# Shaping a minibinder to ribosome silencing factor

The surface this binder covers on ribosome silencing factor from Succinivibrio comprises a helical stretch of charged and nonpolar side chains, a neighbouring strand face and a serine-rich loop. The 85-residue binder lays its first and third helices across it. All structures and binding outcomes here are computed, not measured.

Target: MQTENHNTENLLERCLSILSDSKAHDIVNIDVSKASSLCDNAVICTGTSNRHVSAIAKRLEDKLYEYGYKHITLSGEQTGEWVIADLGEVMVHIMQDEVRRRYELDDLFNCMALGEA

Starting binder: SLSSAERKELFDRADDEVVELISKFLKAKKKGDKKALAEIRKAFEETKKILEKLAAEEPNLKSRAGVLIPLIIGPKDSVDEIVNN

Every change is made in the binder. Each mutant is built from and compared with the current lead, initially the starting design, which stays in place unless a replacement is stated.

## Val19→Gly

Val19, in helix 1, rests against target Arg102 and Tyr103. What happens without its side chain?

Result: The mutant is predicted to bind much more weakly. Gly19 only grazes Tyr103, and binder Asp15 loses its salt bridge to Arg102. Valine probably supports this cluster, and glycine may also loosen the helix.

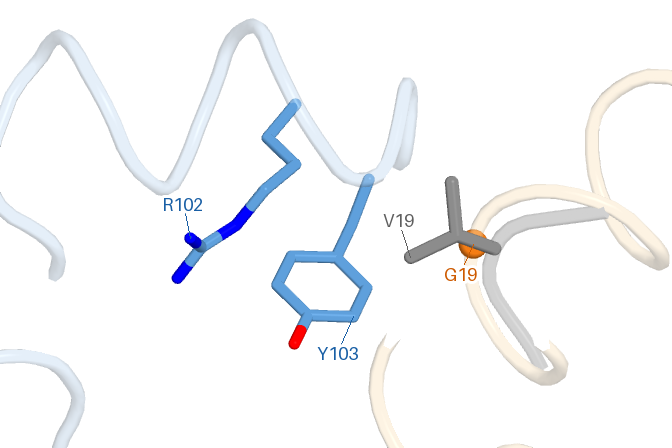
Val19→Gly beside target Arg102 and Tyr103, with the old side chain gray, the new orange and target residues blue. Each close-up shows one of several predicted models, with close polar atoms joined by dashes; a bond that most other predictions lack is treated as absent in the text.

## Ile73→Leu

Ile73, in helix 3, contacts target Leu38. How does its isomer compare?

Result: Predicted affinity is about the same. Leu73 hardly reaches Leu38, suggesting that this contact contributes little.

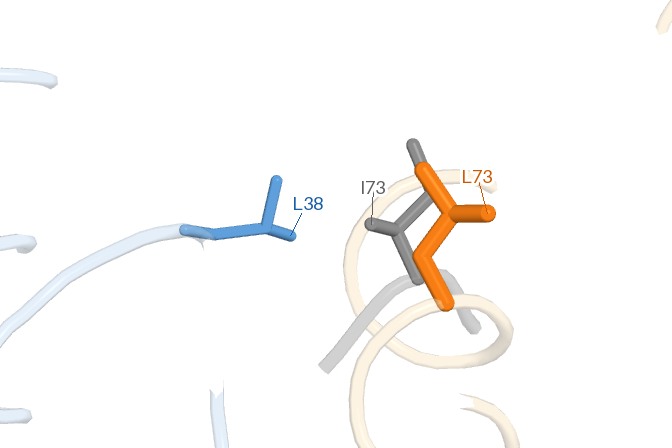
Ile73→Leu beside target Leu38.

## Asp15→Ser and Lys29→Arg

In helix 1, Asp15 forms a salt bridge with target Arg102 and a hydrogen bond with Tyr103. Lys29 lies against target Cys111 and pairs with Glu116. What does changing both do?

Result: Predicted affinity is far lower. No reliable binding pose emerges. Serine cannot form a salt bridge while arginine keeps lysine's charge, making position 15 the likelier cause, though neither change is isolated.

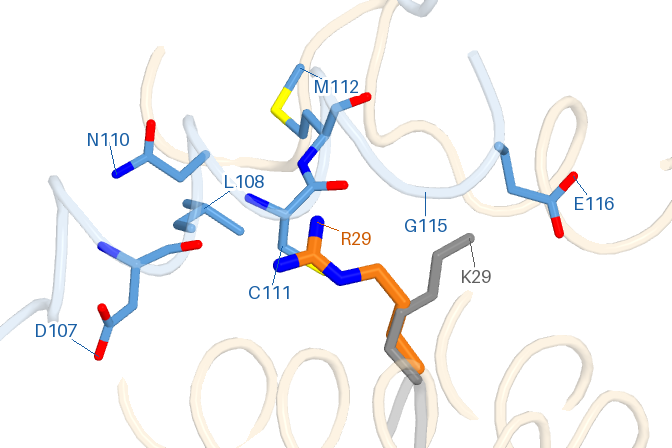
Lys29→Arg near target Cys111 and Glu116, with the mutant overlaid on the earlier pose.

## Ile22→Lys

Ile22, in helix 1, sits against target Tyr103 and Leu108. How does lysine fare here?

Result: The change is predicted to destabilize the complex severely. The binder finds no convincing placement, probably because burying a charge between these side chains costs it its surrounding water.

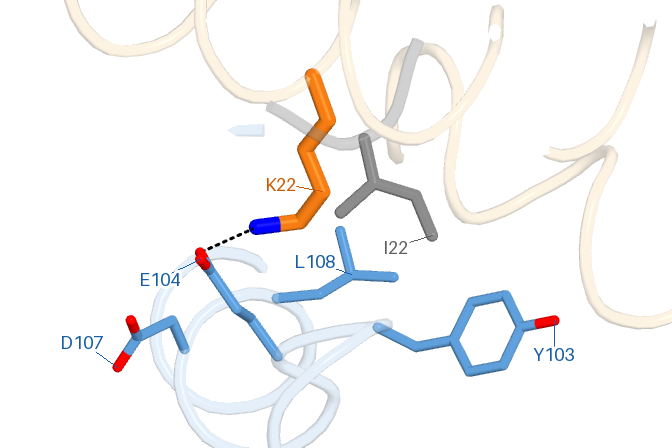
Ile22→Lys among target Tyr103, Glu104, Asp107 and Leu108.

## Asp15→Glu

Asp15 links target Arg102 and Tyr103. What does an acid one carbon longer do?

Result: This mutant is predicted to bind far more weakly. Glu15 keeps the Tyr103 hydrogen bond but not the salt bridge, and binder Val18 loses contact with Tyr103. The site seems sensitive to length as well as charge.

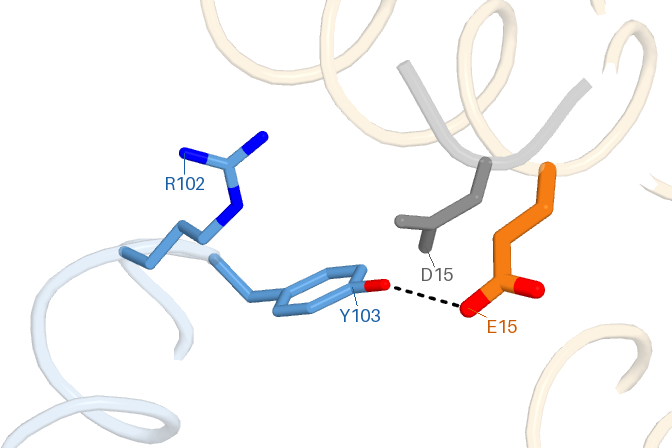
Asp15→Glu beside target Arg102 and Tyr103.

## Pro75→Ile

Binder Pro75, in helix 3, touches target Met112. What follows from substituting isoleucine?

Result: The mutant is predicted to bind more tightly and becomes the current lead. Ile75 meets target Leu108. Binder Lys29 gains a hydrogen bond to the target's Cys111 backbone, while binder Arg64 engages target Glu81 and Tyr103. Nonpolar packing and a restored backbone NH may seat the helix better.

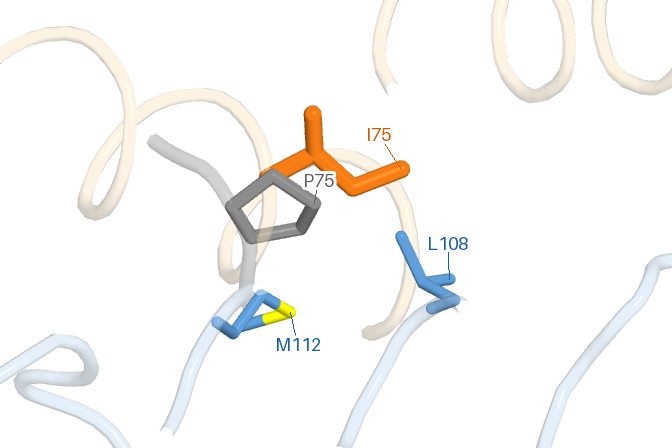
Pro75→Ile near target Leu108 and Met112.

## Asp15→Glu and Arg64→Tyr

Asp15 holds target Arg102 and Tyr103. Arg64, in helix 3, pairs with target Glu81 and hydrogen-bonds to Tyr103, close to the like-charged Arg102. How do these changes combine?

Result: Predicted affinity is lower. Glu15 keeps both polar links this time, while Tyr64 trades arginine's contacts for target Thr79. Either change could be responsible, but glutamate evidently can reach Arg102, so a missing salt bridge may not fully explain its earlier result.

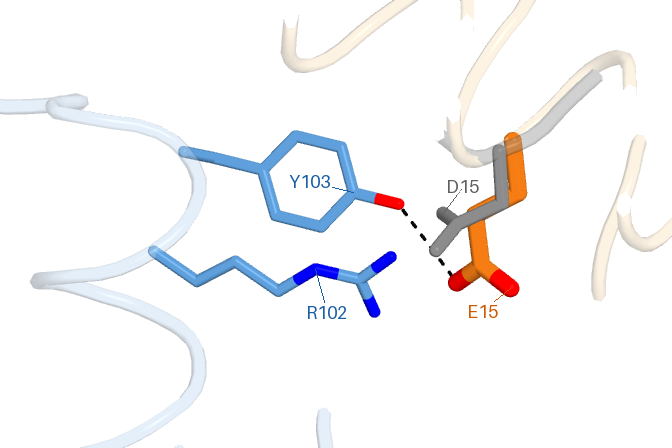
Asp15→Glu beside target Arg102 and Tyr103.

## Ser23→Asp and Arg64→Lys

Ser23, in helix 1, just brushes target Glu104, and Arg64 engages target Glu81 and Tyr103. What do an added acid and a shorter base do?

Result: Predicted binding holds roughly steady. Asp23 sits near the like-charged Glu104, and Lys64 merely skims target Trp82 and Tyr103. Both positions may be exposed enough for water to soften their charge effects.

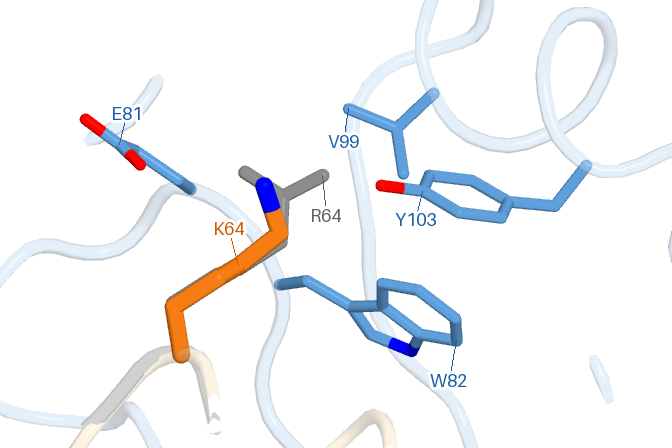
Arg64→Lys near target Glu81, Trp82 and Tyr103.

## Ile22→Val and Val67→Ala

Ile22 contacts target Tyr103 and Leu108, while Val67, in helix 3, covers target Ser75, Trp82 and Ile84. What if both shrink?

Result: The mutant is predicted to bind about as tightly. Val22 retains Leu108 and Ala67 retains Trp82 and Ile84, although binder Leu71 leaves Trp82. Nonpolar character seems to matter more here than exact size.

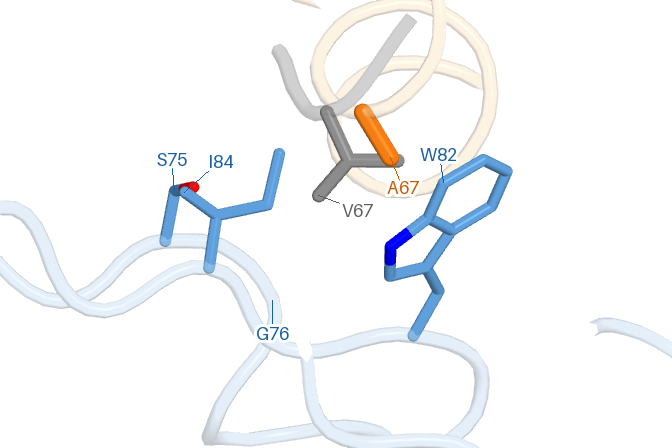
Val67→Ala against target Ser75, Trp82 and Ile84.

## Arg64→Glu

Arg64 forms a salt bridge with target Glu81 and a hydrogen bond with Tyr103. What does reversing its charge do?

Result: Predicted affinity barely moves. Glu64 has no persistent target partner. Arginine's links thus appear dispensable, perhaps offset by repulsion from target Arg102.

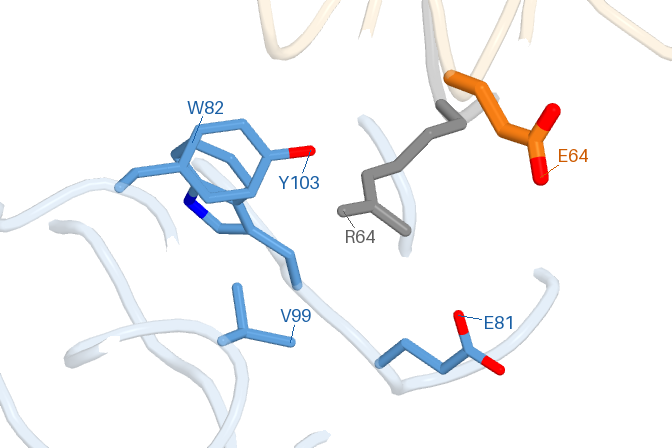
Arg64→Glu near target Glu81, Trp82 and Tyr103.

## Pro70→Phe

Pro70, in helix 3, lies against target Ile84. How does an aromatic ring compare?

Result: The complex is predicted to be about equally stable. Phe70 reaches Ile84 and target Met91, but binder Leu68 loses target Trp82 and Ile73 loses target Leu38. Gains and losses may cancel.

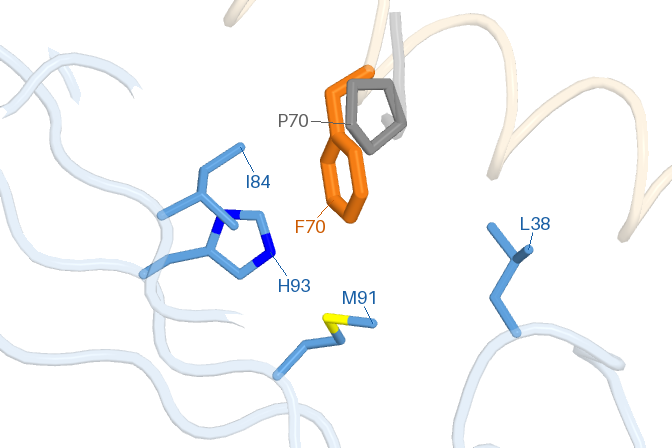
Pro70→Phe near target Leu38, Ile84 and Met91.

## Gly74→Gln

Gly74, in helix 3, only grazes target Ala35, Leu38 and Met112. What does adding a side chain do?

Result: The change is predicted to stabilize the complex, and this mutant becomes the current lead. Gln74 packs against target Phe109. Binder Ser63 and Asp77 gain contacts with target Thr79 and Leu38, respectively, while some others lapse. Glutamine plausibly fills a gap and steadies the helix.

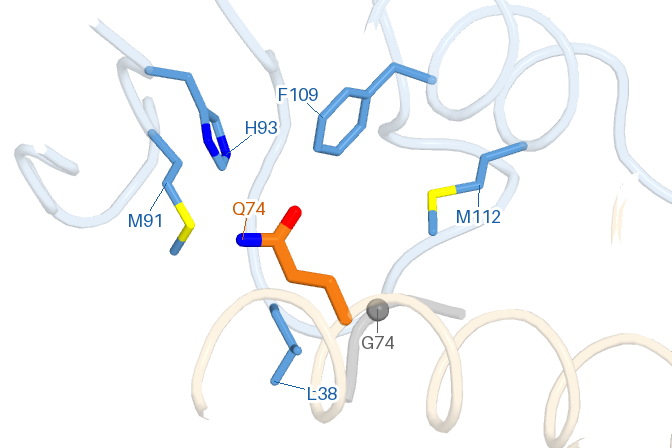
Gly74→Gln near target Leu38, Phe109 and Met112.

## Asp15→Asn and Leu71→Arg

Asp15 pairs with target Arg102 and bonds to Tyr103. Leu71, in helix 3, nestles among target Trp82, Leu105, Leu108 and Phe109. What happens when one loses a charge and the other gains one?

Result: The mutant is predicted to bind much more weakly. Its pose cannot be established with confidence. Removing the acid and pushing arginine into a hydrophobic pocket could each explain this.

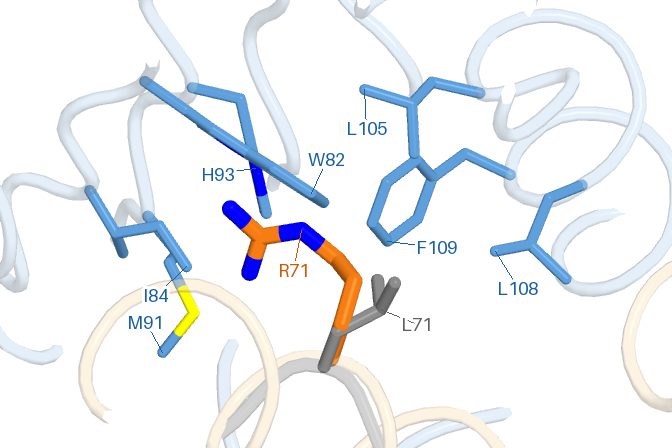
Leu71→Arg among target Trp82, Leu105, Leu108 and Phe109, with the mutant overlaid on the earlier pose.

## Asp77→Ala

Binder Asp77, in helix 3, hydrogen-bonds to target Ser36 and Ser37 and touches Leu38. How much do those bonds matter?

Result: Predicted affinity is essentially unchanged. Ala77 keeps only the Leu38 contact. Hydrogen bonds to this loop may be worth little more than those to water.

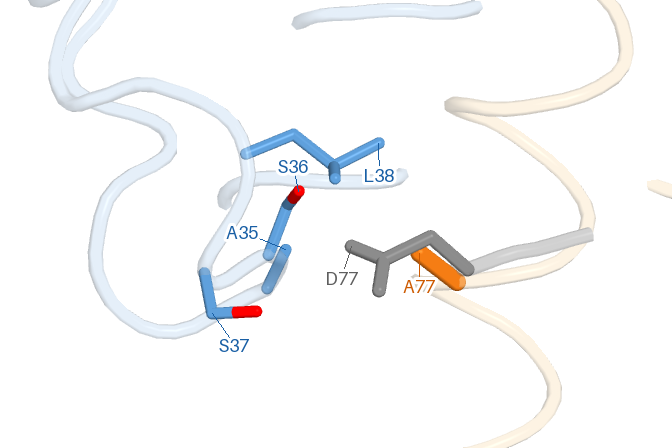
Asp77→Ala beside target Ser36, Ser37 and Leu38.

## Asp15→Phe and Val19→Glu

Asp15 and Val19 both contact target Arg102 and Tyr103. What if the acid moves one helical turn along and a ring takes its place?

Result: Together the changes are predicted to destabilize the complex greatly. Glu19 does pair with Arg102, and Phe15 rests on Tyr103, but the hydrogen bond from position 15 and binder Val18's contact with that tyrosine vanish. A relocated salt bridge apparently cannot replace the original arrangement.

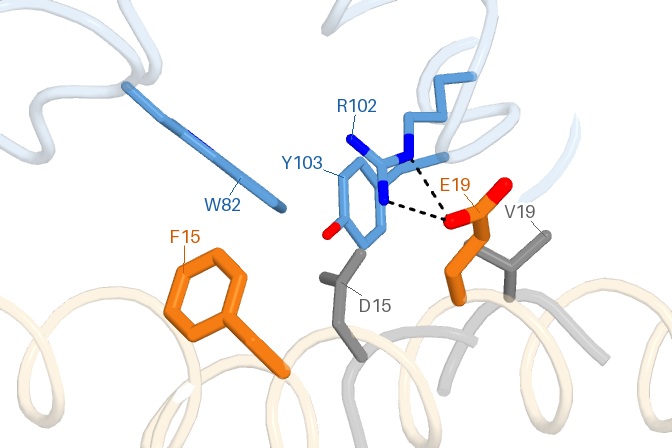
Asp15→Phe and Val19→Glu near target Trp82, Arg102 and Tyr103.

## Leu68→Phe and Asp77→Asn

Leu68, in helix 3, contacts target Trp82 and Tyr103, while Asp77 bonds to target Ser36 and Ser37. What do a larger hydrophobe and a neutral amide do?

Result: Predicted binding is about level with the current lead's. Both new residues keep these partners, although binder Leu71 loses target Leu105. There seems to be room for a ring at 68 and no need for charge at 77.

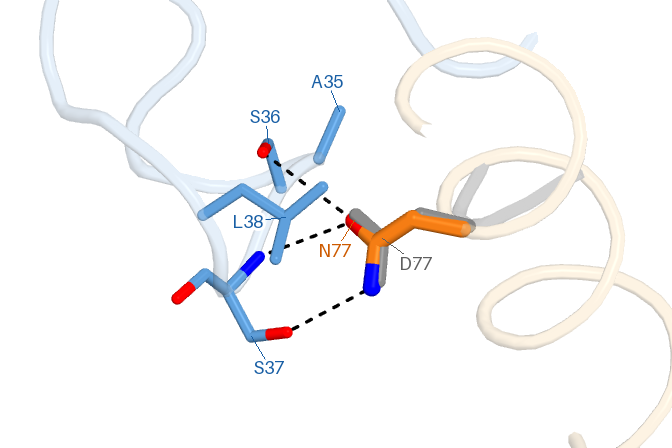
Asp77→Asn beside target Ser36, Ser37 and Leu38.

## Leu26→Met and Glu81→Ile

Leu26, in helix 1, meets target Glu104, Asp107 and Cys111. Binder Glu81, in helix 3, scarcely reaches target Ala35 and Ser37. How does this pair of changes fare?

Result: Predicted affinity is higher, making this the current lead. Met26 adds target Leu108, and Ile81 settles against target Ala35 and Ser36. Binder Lys29 gains contacts with target Met112 and the Leu114 backbone, and Lys30 with Cys111. Closer packing at either site could account for the gain.

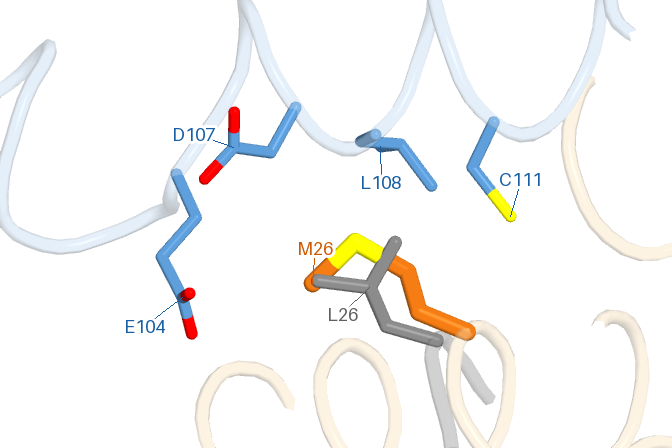
Leu26→Met among target Glu104, Asp107, Leu108 and Cys111.

## Met26→Leu and Ile81→Phe

Met26 spans target Glu104, Asp107, Leu108 and Cys111, and Ile81 touches target Ala35 and Ser36. What happens with leucine back at 26 and a ring at 81?

Result: The mutant is predicted to bind more weakly. Leu26 misses Leu108, Phe81 makes no lasting contact, and the recent gains at binder Lys29 and Lys30 disappear. Methionine's reach, isoleucine's fit or both may matter.

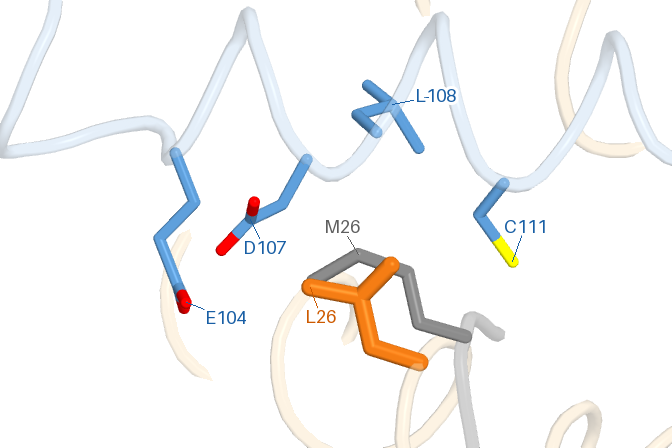
Met26→Leu among target Glu104, Asp107, Leu108 and Cys111.

## Gln74→Met and Ser78→Trp

In helix 3, Gln74 contacts target Phe109, while Ser78 lightly brushes target Ala35 and Met112. What does more hydrophobic bulk do?

Result: The pair is predicted to destabilize the complex. Met74 keeps Phe109, and Trp78 reaches target Ala35, Ser36, Leu108, Phe109 and Met112, while binder Ile81 loses Ala35 and Lys30 loses target Cys111. Crowding is possible, but the contacts do not clearly explain the decline.

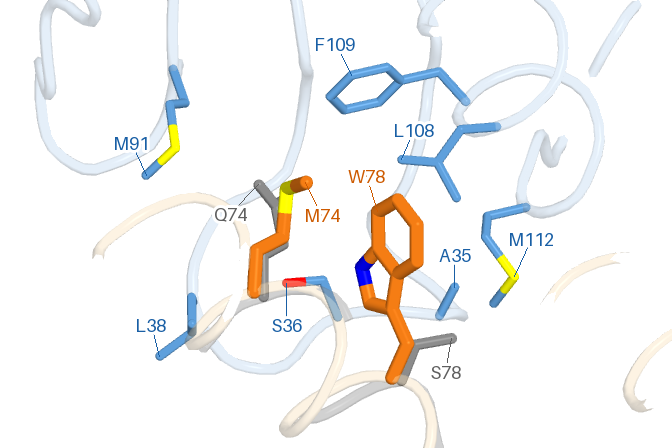
Gln74→Met and Ser78→Trp near target Ala35, Ser36, Leu108, Phe109 and Met112.

## What this target wants

The best design carries Leu26→Met, Gly74→Gln, Pro75→Ile and Glu81→Ile. It has a confidently modelled interface and is predicted to bind far more tightly than the starting design.

Final binder: SLSSAERKELFDRADDEVVELISKFMKAKKKGDKKALAEIRKAFEETKKILEKLAAEEPNLKSRAGVLIPLIIQIKDSVDIIVNN

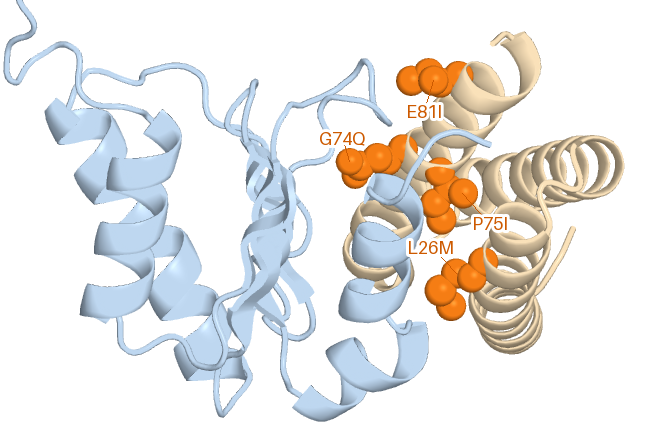
The final complex, with the target pale blue, the binder pale orange and side chains that differ from the start as orange spheres.

In helix 1, the predictions favor aspartate at 15 and valine at 19 against target Arg102 and Tyr103, with a nonpolar residue at 22 facing target Leu108. In helix 3, they favor nonpolar side chains at 67, 68 and 71 over target Trp82 and its neighbours, glutamine at 74 against target Phe109, and isoleucine at 75 against Leu108. Met26 and Ile81 are supported as a pair. Binder positions 64, 70, 73 and 77 tolerate substitution with little predicted effect.

The predictions argue against replacing Asp15, stripping the side chain from 19 or burying a charge at 22, and probably at 71. They also caution against adding bulk around 74 and 78, where reaching more of the target still comes with lower predicted affinity.